Biochemist: How does our starting minibinder sit on its target, the bacterial ribosomal silencing factor RsfS?

Target: MTDPSEELTPYLSVVFGRKPRSVTAIDVRSLTSYTDTLIIVEAGSHRQVTSLAENIVTGLKAKNILSLGTEGIKEGEWALLDYGSPIIHIFETKAKAFYDLEGLWSDAPRLDLSGFETALKSPKDPS

Starting design: MDEEEFEEFVEKLVEKFEFKPAQRFIRLMARRIRRRKGNLSEEEFLEKLDEDGYERLKERFKERAKERAEEQ

Predicted structure:
């Protein structure tokens, strides 16, 4: 298991709880001025992007974690959820490949998310 | 830059991008930089923005726009 900061756990738990197609977390702290972590989420359709984004916002709000802003949720191509750090990007599959945001930071460390995948298989663990 | 100057500046940055989602991301980057680094001159801000990949994003999305037009 990587050692993600404790601050990322509520974000990743909520994200994985919505069963996205894929999730990548990129540590950009040493590479960018605007945030420390990018969470890149893939969804299978524009409607699923919208649903994931809304459910993530609601799930984080239940944990007293409020976004600083959101963009693109209704269109469902590329939603942005700004939590300062992290920033959560939710892409529909074709949009993810088209914009290739991950490729821009190919040199940045990726976090090991396997511990959160285990949480998805444990319905008694709502984290 | 004061708030009005900053917003005008941000609109110049985003108009370089064809895609609305890309424009939204550039606005987010710009606002986050201001929040973390404070009030900077335009020149200082552009230096930070470029370090964060603004020019690479601009070039990539320009190429993506070209590819999409060819597919249509």
């Amino acid at each position: 298991m990587t050692d993600p900061s404790e601050e990322l756990t509520p974000y990743l738990s909520v994200v994985f709880g919505r069963k996205p197609r894929s999730v990548t977390a990129i540590d950009v702290r040493s590479l960018t001025s605007y945030t420390d972590t990018l969470i890149i989420v893939e969804a299978g359709s524009h409607r699923q992007v919208t649903s994931l984004a809304e459910n993530i916002v609601t799930g984080l709000k239940a944990k007293n974690i409020l976004s600083l802003g959101t963009e693109g949720i209704k269109e469902g191509e590329w939603a942005l959820l700004d939590y300062g750090s992290p920033i959560i990007h939710i892409f529909e599959t074709k949009a993810k490949a088209f914009y290739d945001l991950e490729g821009l930071w190919s040199d940045a460390p990726r976090l090991d998310l396997s511990g959160f995948e285990t949480a998805l298989k444990s319905p008694k663990d709502p984290s | 830059m004061d708030e009005e100057e900053f917003e005008e500046f941000v609109e110049k940055l985003v108009e370089k991008f064809e895609f609305k989602p890309a424009q939204r991301f550039i606005r987010l980057m710009a606002r986050r930089i201001r929040r973390r680094k404070g009030n900077l001159s335009e020149e200082e801000f552009l230096e930070k923005l470029d370090e964060d990949g603004y020019e690479r994003l601009k070039e990539r999305f320009k190429e993506r726009a070209k590819e999409r037009a060819e597919e249509q």

Structural biologist: All the structures and binding effects we discuss are predicted by computation, not measured in a laboratory. The binder's second helix lays F25 and L28 on a hydrophobic patch that includes target W78, L80 and I87, then runs past target Y34. Binder D52, in the third helix, meets the loop around target S33, while the fourth helix covers target F98 through L104.

Biochemist: What does R60S do?

Structural biologist: Predicted binding is essentially unchanged, so we keep the starting design. In the fourth helix, R60 forms a salt bridge with target D100 and a hydrogen bond to its backbone. Serine makes neither, suggesting that they are dispensable here.

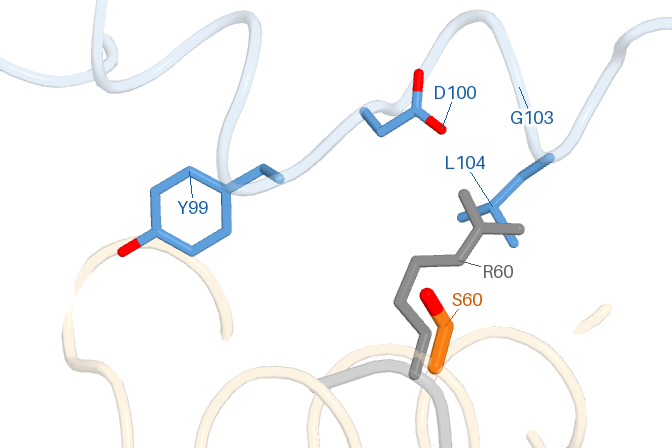
R60S beside target D100 and L104, with the old side chain gray, the new one orange and target residues blue. Here and below, any dashes link polar atoms that lie close in one sampled model; only those that persist from model to model count as bonds in the text.

Biochemist: And R36P+E51Q?

Structural biologist: This mutant is predicted to bind more weakly. Binder position 36 loses its hold on target Y34, T35 and D36, position 51 loses marginal contacts, and the binder shifts. Proline may also distort the second helix.

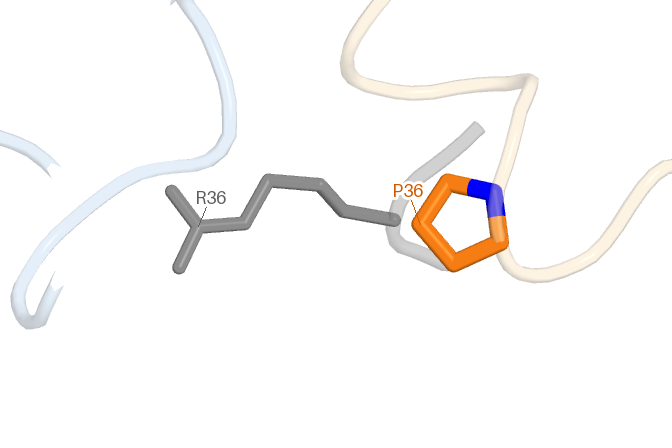
R36P, with the old binder superimposed on the new pose.

Biochemist: What about L28V+M29F+R60H?

Structural biologist: Together they are predicted to be harmless but no improvement, and are not kept. Valine retains target L80 but misses D82 and I87, phenylalanine takes over against target Y34, and histidine bonds to the backbone of target Y99 and D100. Gains and losses may cancel.

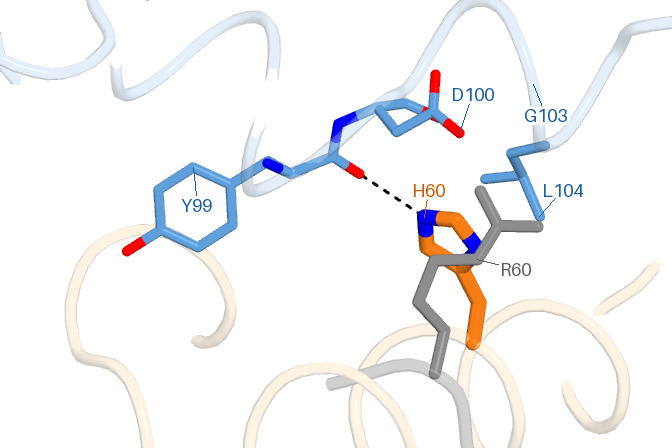
R60H near target Y99, D100 and L104.

Biochemist: How does E4K+D52N+L57I fare?

Structural biologist: Predicted affinity increases, making this the best design so far. Binder N52 keeps aspartate's hydrogen bonds to target S33 and adds one to the backbone of target Y34, so a neutral amide may suit this loop. Binder I57 meets target L104 as leucine does, and position 4 makes no lasting contact. The credit cannot be divided among the three.

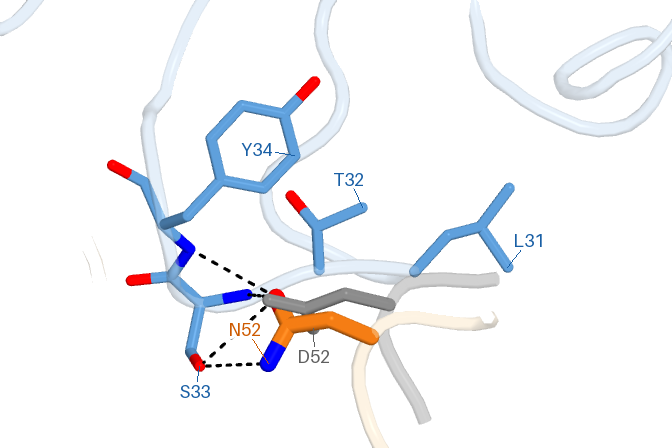
D52N at target T32, S33 and Y34.

Biochemist: Building on that, what does L28A do?

Structural biologist: Computed binding goes down sharply. Leucine reaches target Y34, L80, D82 and I87, whereas alanine reaches only L80. A lone methyl group probably leaves this largely hydrophobic patch underfilled.

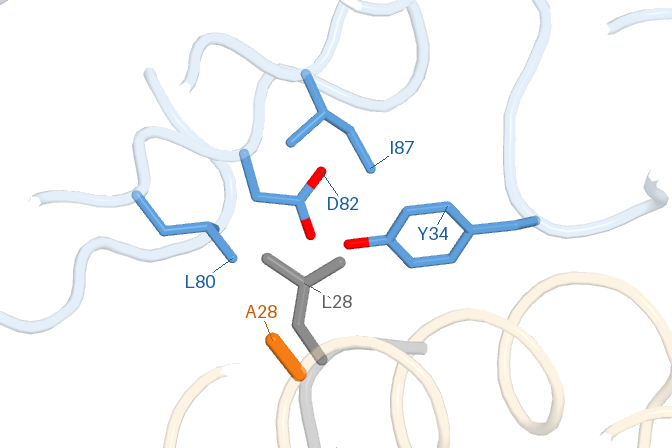
L28A among target Y34, L80, D82 and I87.

Biochemist: And R36N+R64H?

Structural biologist: Predicted binding is greatly reduced. Binder N36 lets go of target S33 through D36, salt bridge included. Binder H64 touches target D100 but lacks arginine's salt bridge there and its contacts with target F98. Both replacements may be too short.

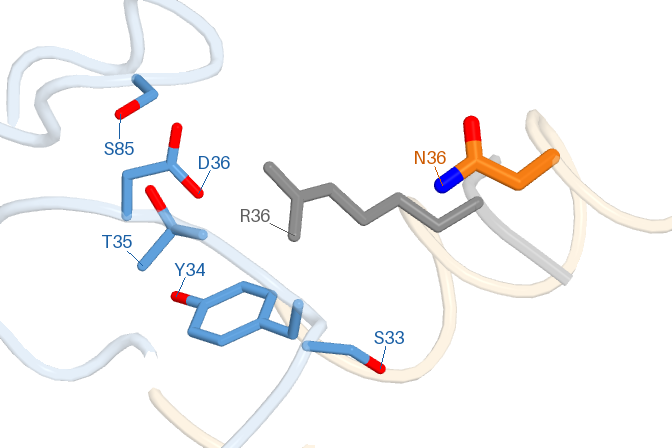
R36N beside target S33, Y34, T35 and D36.

Biochemist: What happens with R60K+R68V?

Structural biologist: The mutant is predicted to bind far more weakly. Lysine trades contacts with target D100 and L104 for a hydrogen bond to the backbone of target F98. Binder positions 68 and 19 both lose contact with F98, and uncovering that ring may contribute.

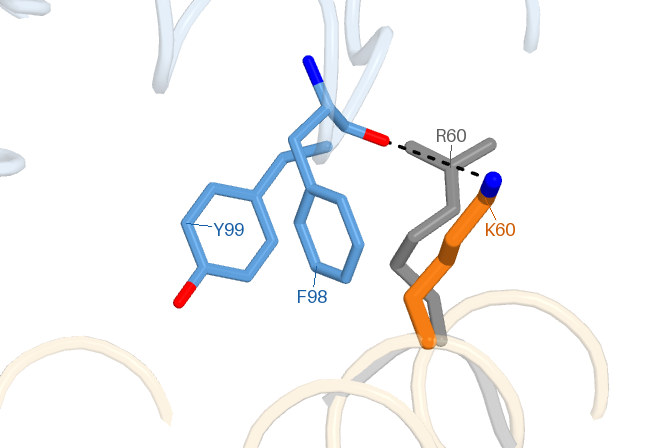
R60K near target F98 and Y99, with the old binder superimposed on the new pose.

Biochemist: How about R36E+K37E+R56N?

Structural biologist: Predicted affinity decreases steeply. Neither glutamate holds the target, N56 lacks arginine's hydrogen bond to the backbone of target L104, and the binder moves. Swapping positive charges for negative ones plausibly repels target D36.

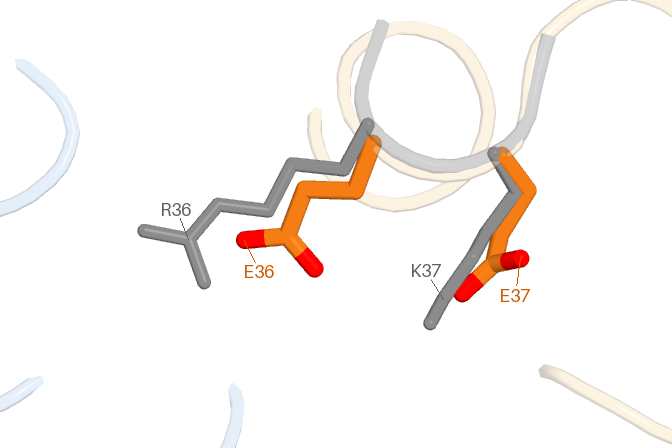
R36E+K37E, with the old binder superimposed on the new pose.

Biochemist: What does R32Q+R60H give?

Structural biologist: The pair is predicted to be helpful and is carried forward. Like arginine, Q32 bonds to the backbone of target Y34 and G84, but it also rests against target I87. Binder H60 exchanges the salt bridge with target D100 for an added backbone bond at target Y99. Compact polar groups may fit both sites well, though neither mutation is tested alone.

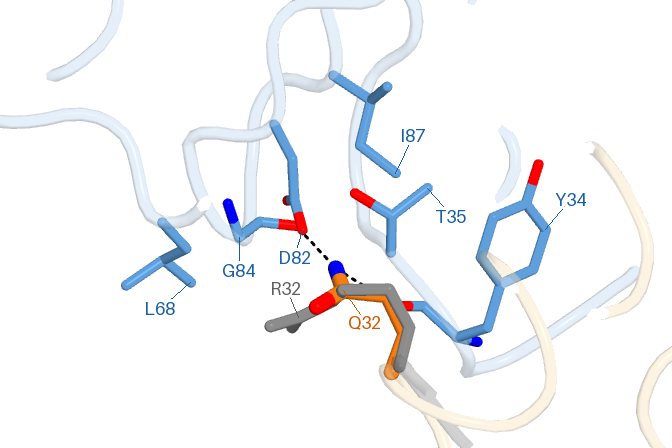
R32Q among target Y34, G84 and I87.

Biochemist: What about R24I+R64K?

Structural biologist: Predicted binding is reduced. Binder I24 still touches target E71 but gives up target W78, whose backbone its side chain cannot hydrogen-bond. Binder K64 preserves arginine's contacts with target F98 and Y99, so position 24 seems the likelier cause.

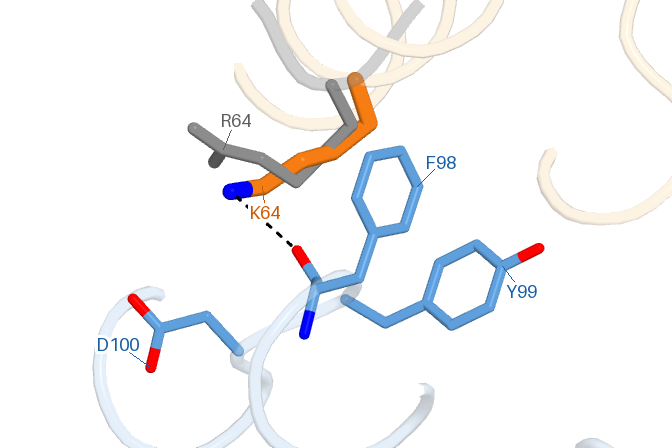
R64K beside target F98, Y99 and D100.

Biochemist: And I33L?

Structural biologist: Computed binding goes up, giving a new best design so far. In the second helix, isoleucine only grazes target Y34, while leucine settles against both target S33 and Y34. Moving the branch away from the backbone probably improves the fit, and leucine generally favors helices.

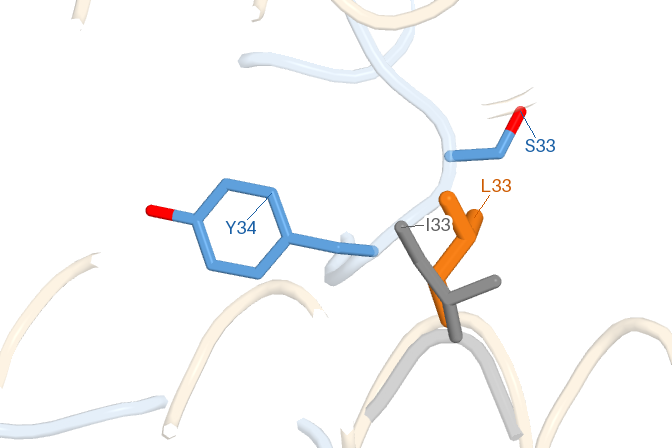
I33L beside target S33 and Y34.

Biochemist: How does F19L+L33F+E67M fare?

Structural biologist: It is predicted to be very harmful. Binder L19, in a loop, no longer reaches target F98 and Y99, and M67 loses a faint touch on F98. Binder F33 keeps target Y34 but not S33. Its bulk may disturb binder R36, which loses its salt bridge.

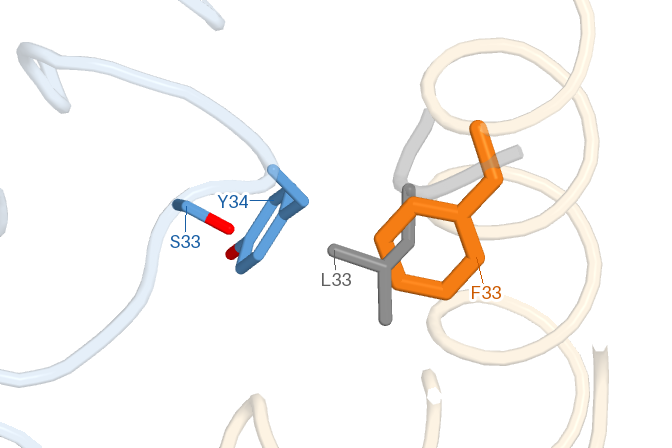
L33F beside target S33 and Y34.

Biochemist: What does M29F+R64K do?

Structural biologist: This mutant is predicted to bind more tightly and becomes the best design so far. Both positions keep their partners, target Y34 for F29 and target F98 and Y99 for K64, so the contacts do not explain the gain. An aromatic ring may fit the tyrosine better, but neither mutation is isolated.

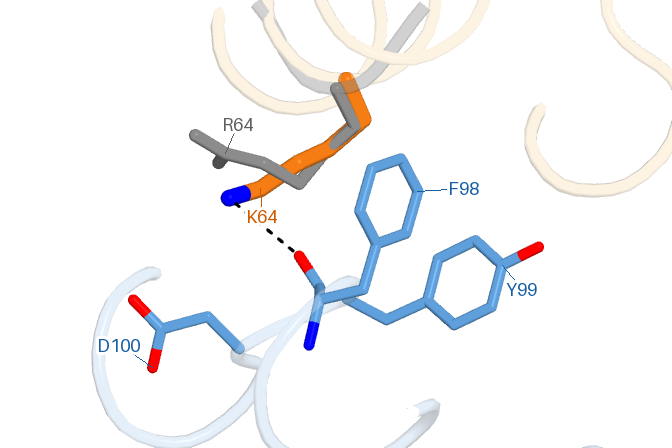
R64K near target F98, Y99 and D100.

Biochemist: And K64E+E71L?

Structural biologist: Computed binding drops a long way. Binder E64 still touches target F98 but cannot donate lysine's hydrogen bond to its backbone, and may be repelled by target D100. Binder position 71 loses only a glancing contact with F98.

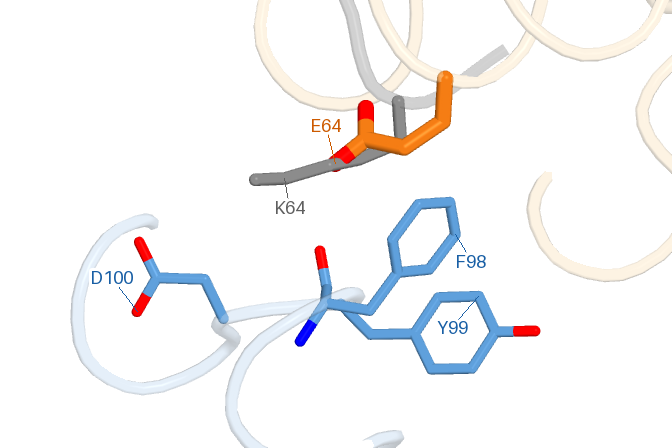
K64E near target F98, Y99 and D100.

Biochemist: What happens with F25S+L28F+R56Y?

Structural biologist: Predicted affinity decreases. Binder F25 nestles among target W78, H89, L101 and L104, whereas serine scarcely reaches W78. Binder Y56 forfeits arginine's backbone bond at target L104 and salt bridge with target D107. Either loss could matter, while F28 keeps leucine's partners.

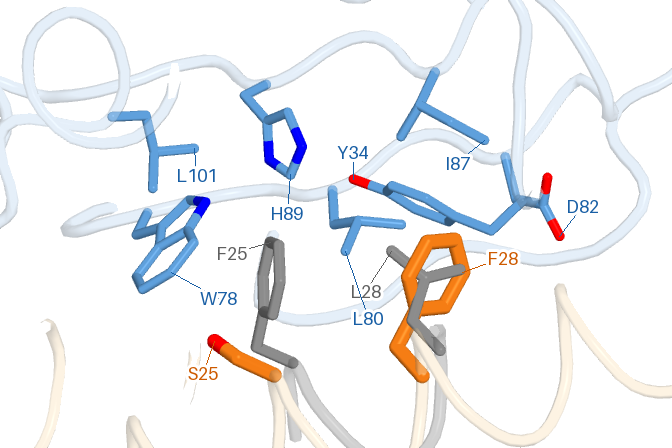
F25S+L28F among target W78, L80, I87 and H89.

Biochemist: How about P21L+H60I?

Structural biologist: Predicted binding is much reduced. Binder L21 adds contact with target W78, but I60 keeps only target L104, losing D100 and the backbone bond at Y99. Since serine is tolerated at position 60 in the starting design, those losses alone may not explain it.

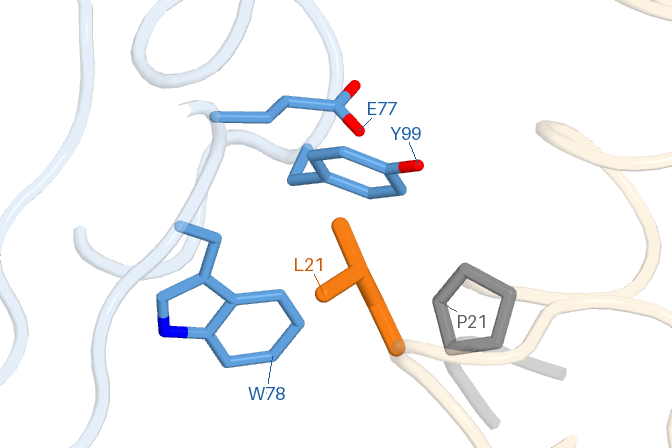
P21L near target E77, W78 and Y99.

Biochemist: And L28F+Q32M?

Structural biologist: The pair is predicted to be strongly harmful. Binder F28 exchanges target I87 for E71, perhaps because the ring fits less well. Binder M32 stays against target Y34 and I87 but lacks glutamine's hydrogen bonds to target D82 and G84.

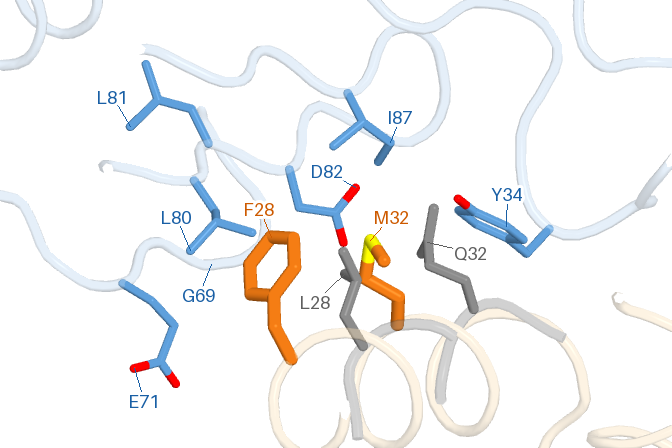
L28F+Q32M among target Y34, E71, L80, D82 and I87.

Biochemist: What does L28V+F29M give?

Structural biologist: Computed binding goes down. The shorter V28 again misses target I87, while the restored M29 still meets target Y34. This fits the idea that L28V and M29F offset each other in the earlier triple mutant, without proving it.

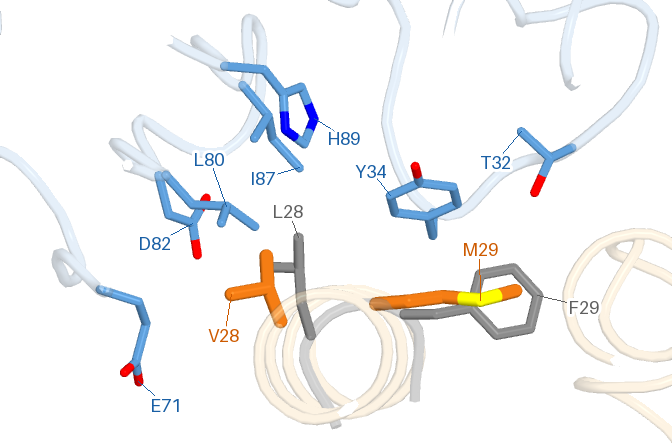
L28V+F29M among target Y34, L80, D82 and I87.

Biochemist: And L33R+R68A?

Structural biologist: Predicted affinity falls sharply. Binder R33 loses target Y34 and only brushes S33, while A68 hardly reaches target F98. Loosening the cover on both aromatic rings is a plausible cause.

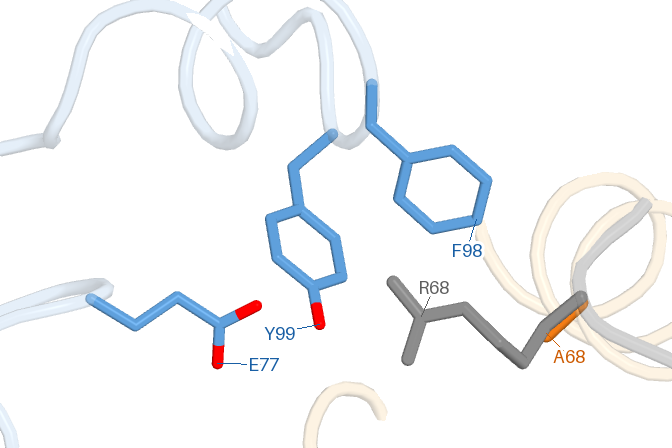
R68A near target E77, F98 and Y99.

Biochemist: Which design comes out best overall?

Structural biologist: The one carrying E4K+M29F+R32Q+I33L+D52N+L57I+R60H+R64K. It is predicted to bind far more tightly than the start, with a confidently modelled interface.

Final design: MDEKEFEEFVEKLVEKFEFKPAQRFIRLFARQLRRRKGNLSEEEFLEKLDENGYERIKEHFKEKAKERAEEQ

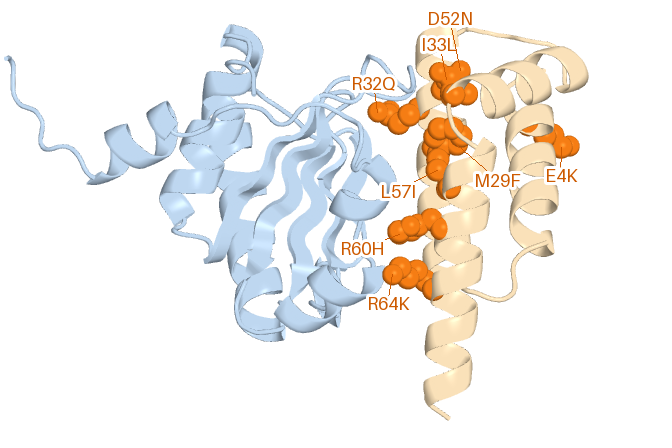
The final complex, with the target pale blue, the binder pale orange and side chains that differ from the start as orange spheres.

Biochemist: So what does this target want from a binder?

Structural biologist: The predictions favor a hydrophobic face on the second helix: F25 against target W78, L28 against target L80 and I87, and F29 and L33 against target Y34. Only the two leucines are supported by single mutations; the rest is inferred from combinations.

Around that face, they favor hydrogen bonds to the target's backbone, from neutral amides at binder positions 32 and 52 and histidine at the more tolerant 60. Long, positive side chains suit binder positions 24, 36, 56 and 64, reaching target W78, D36, D107 and F98 respectively, while binder F19 and R68 cover target Y99 and F98.

They argue against shrinking binder positions 25, 28 or 68, putting proline at 36 or acids at 36 or 64, and replacing the hydrogen-bonding groups at 24 or 32 with nonpolar ones.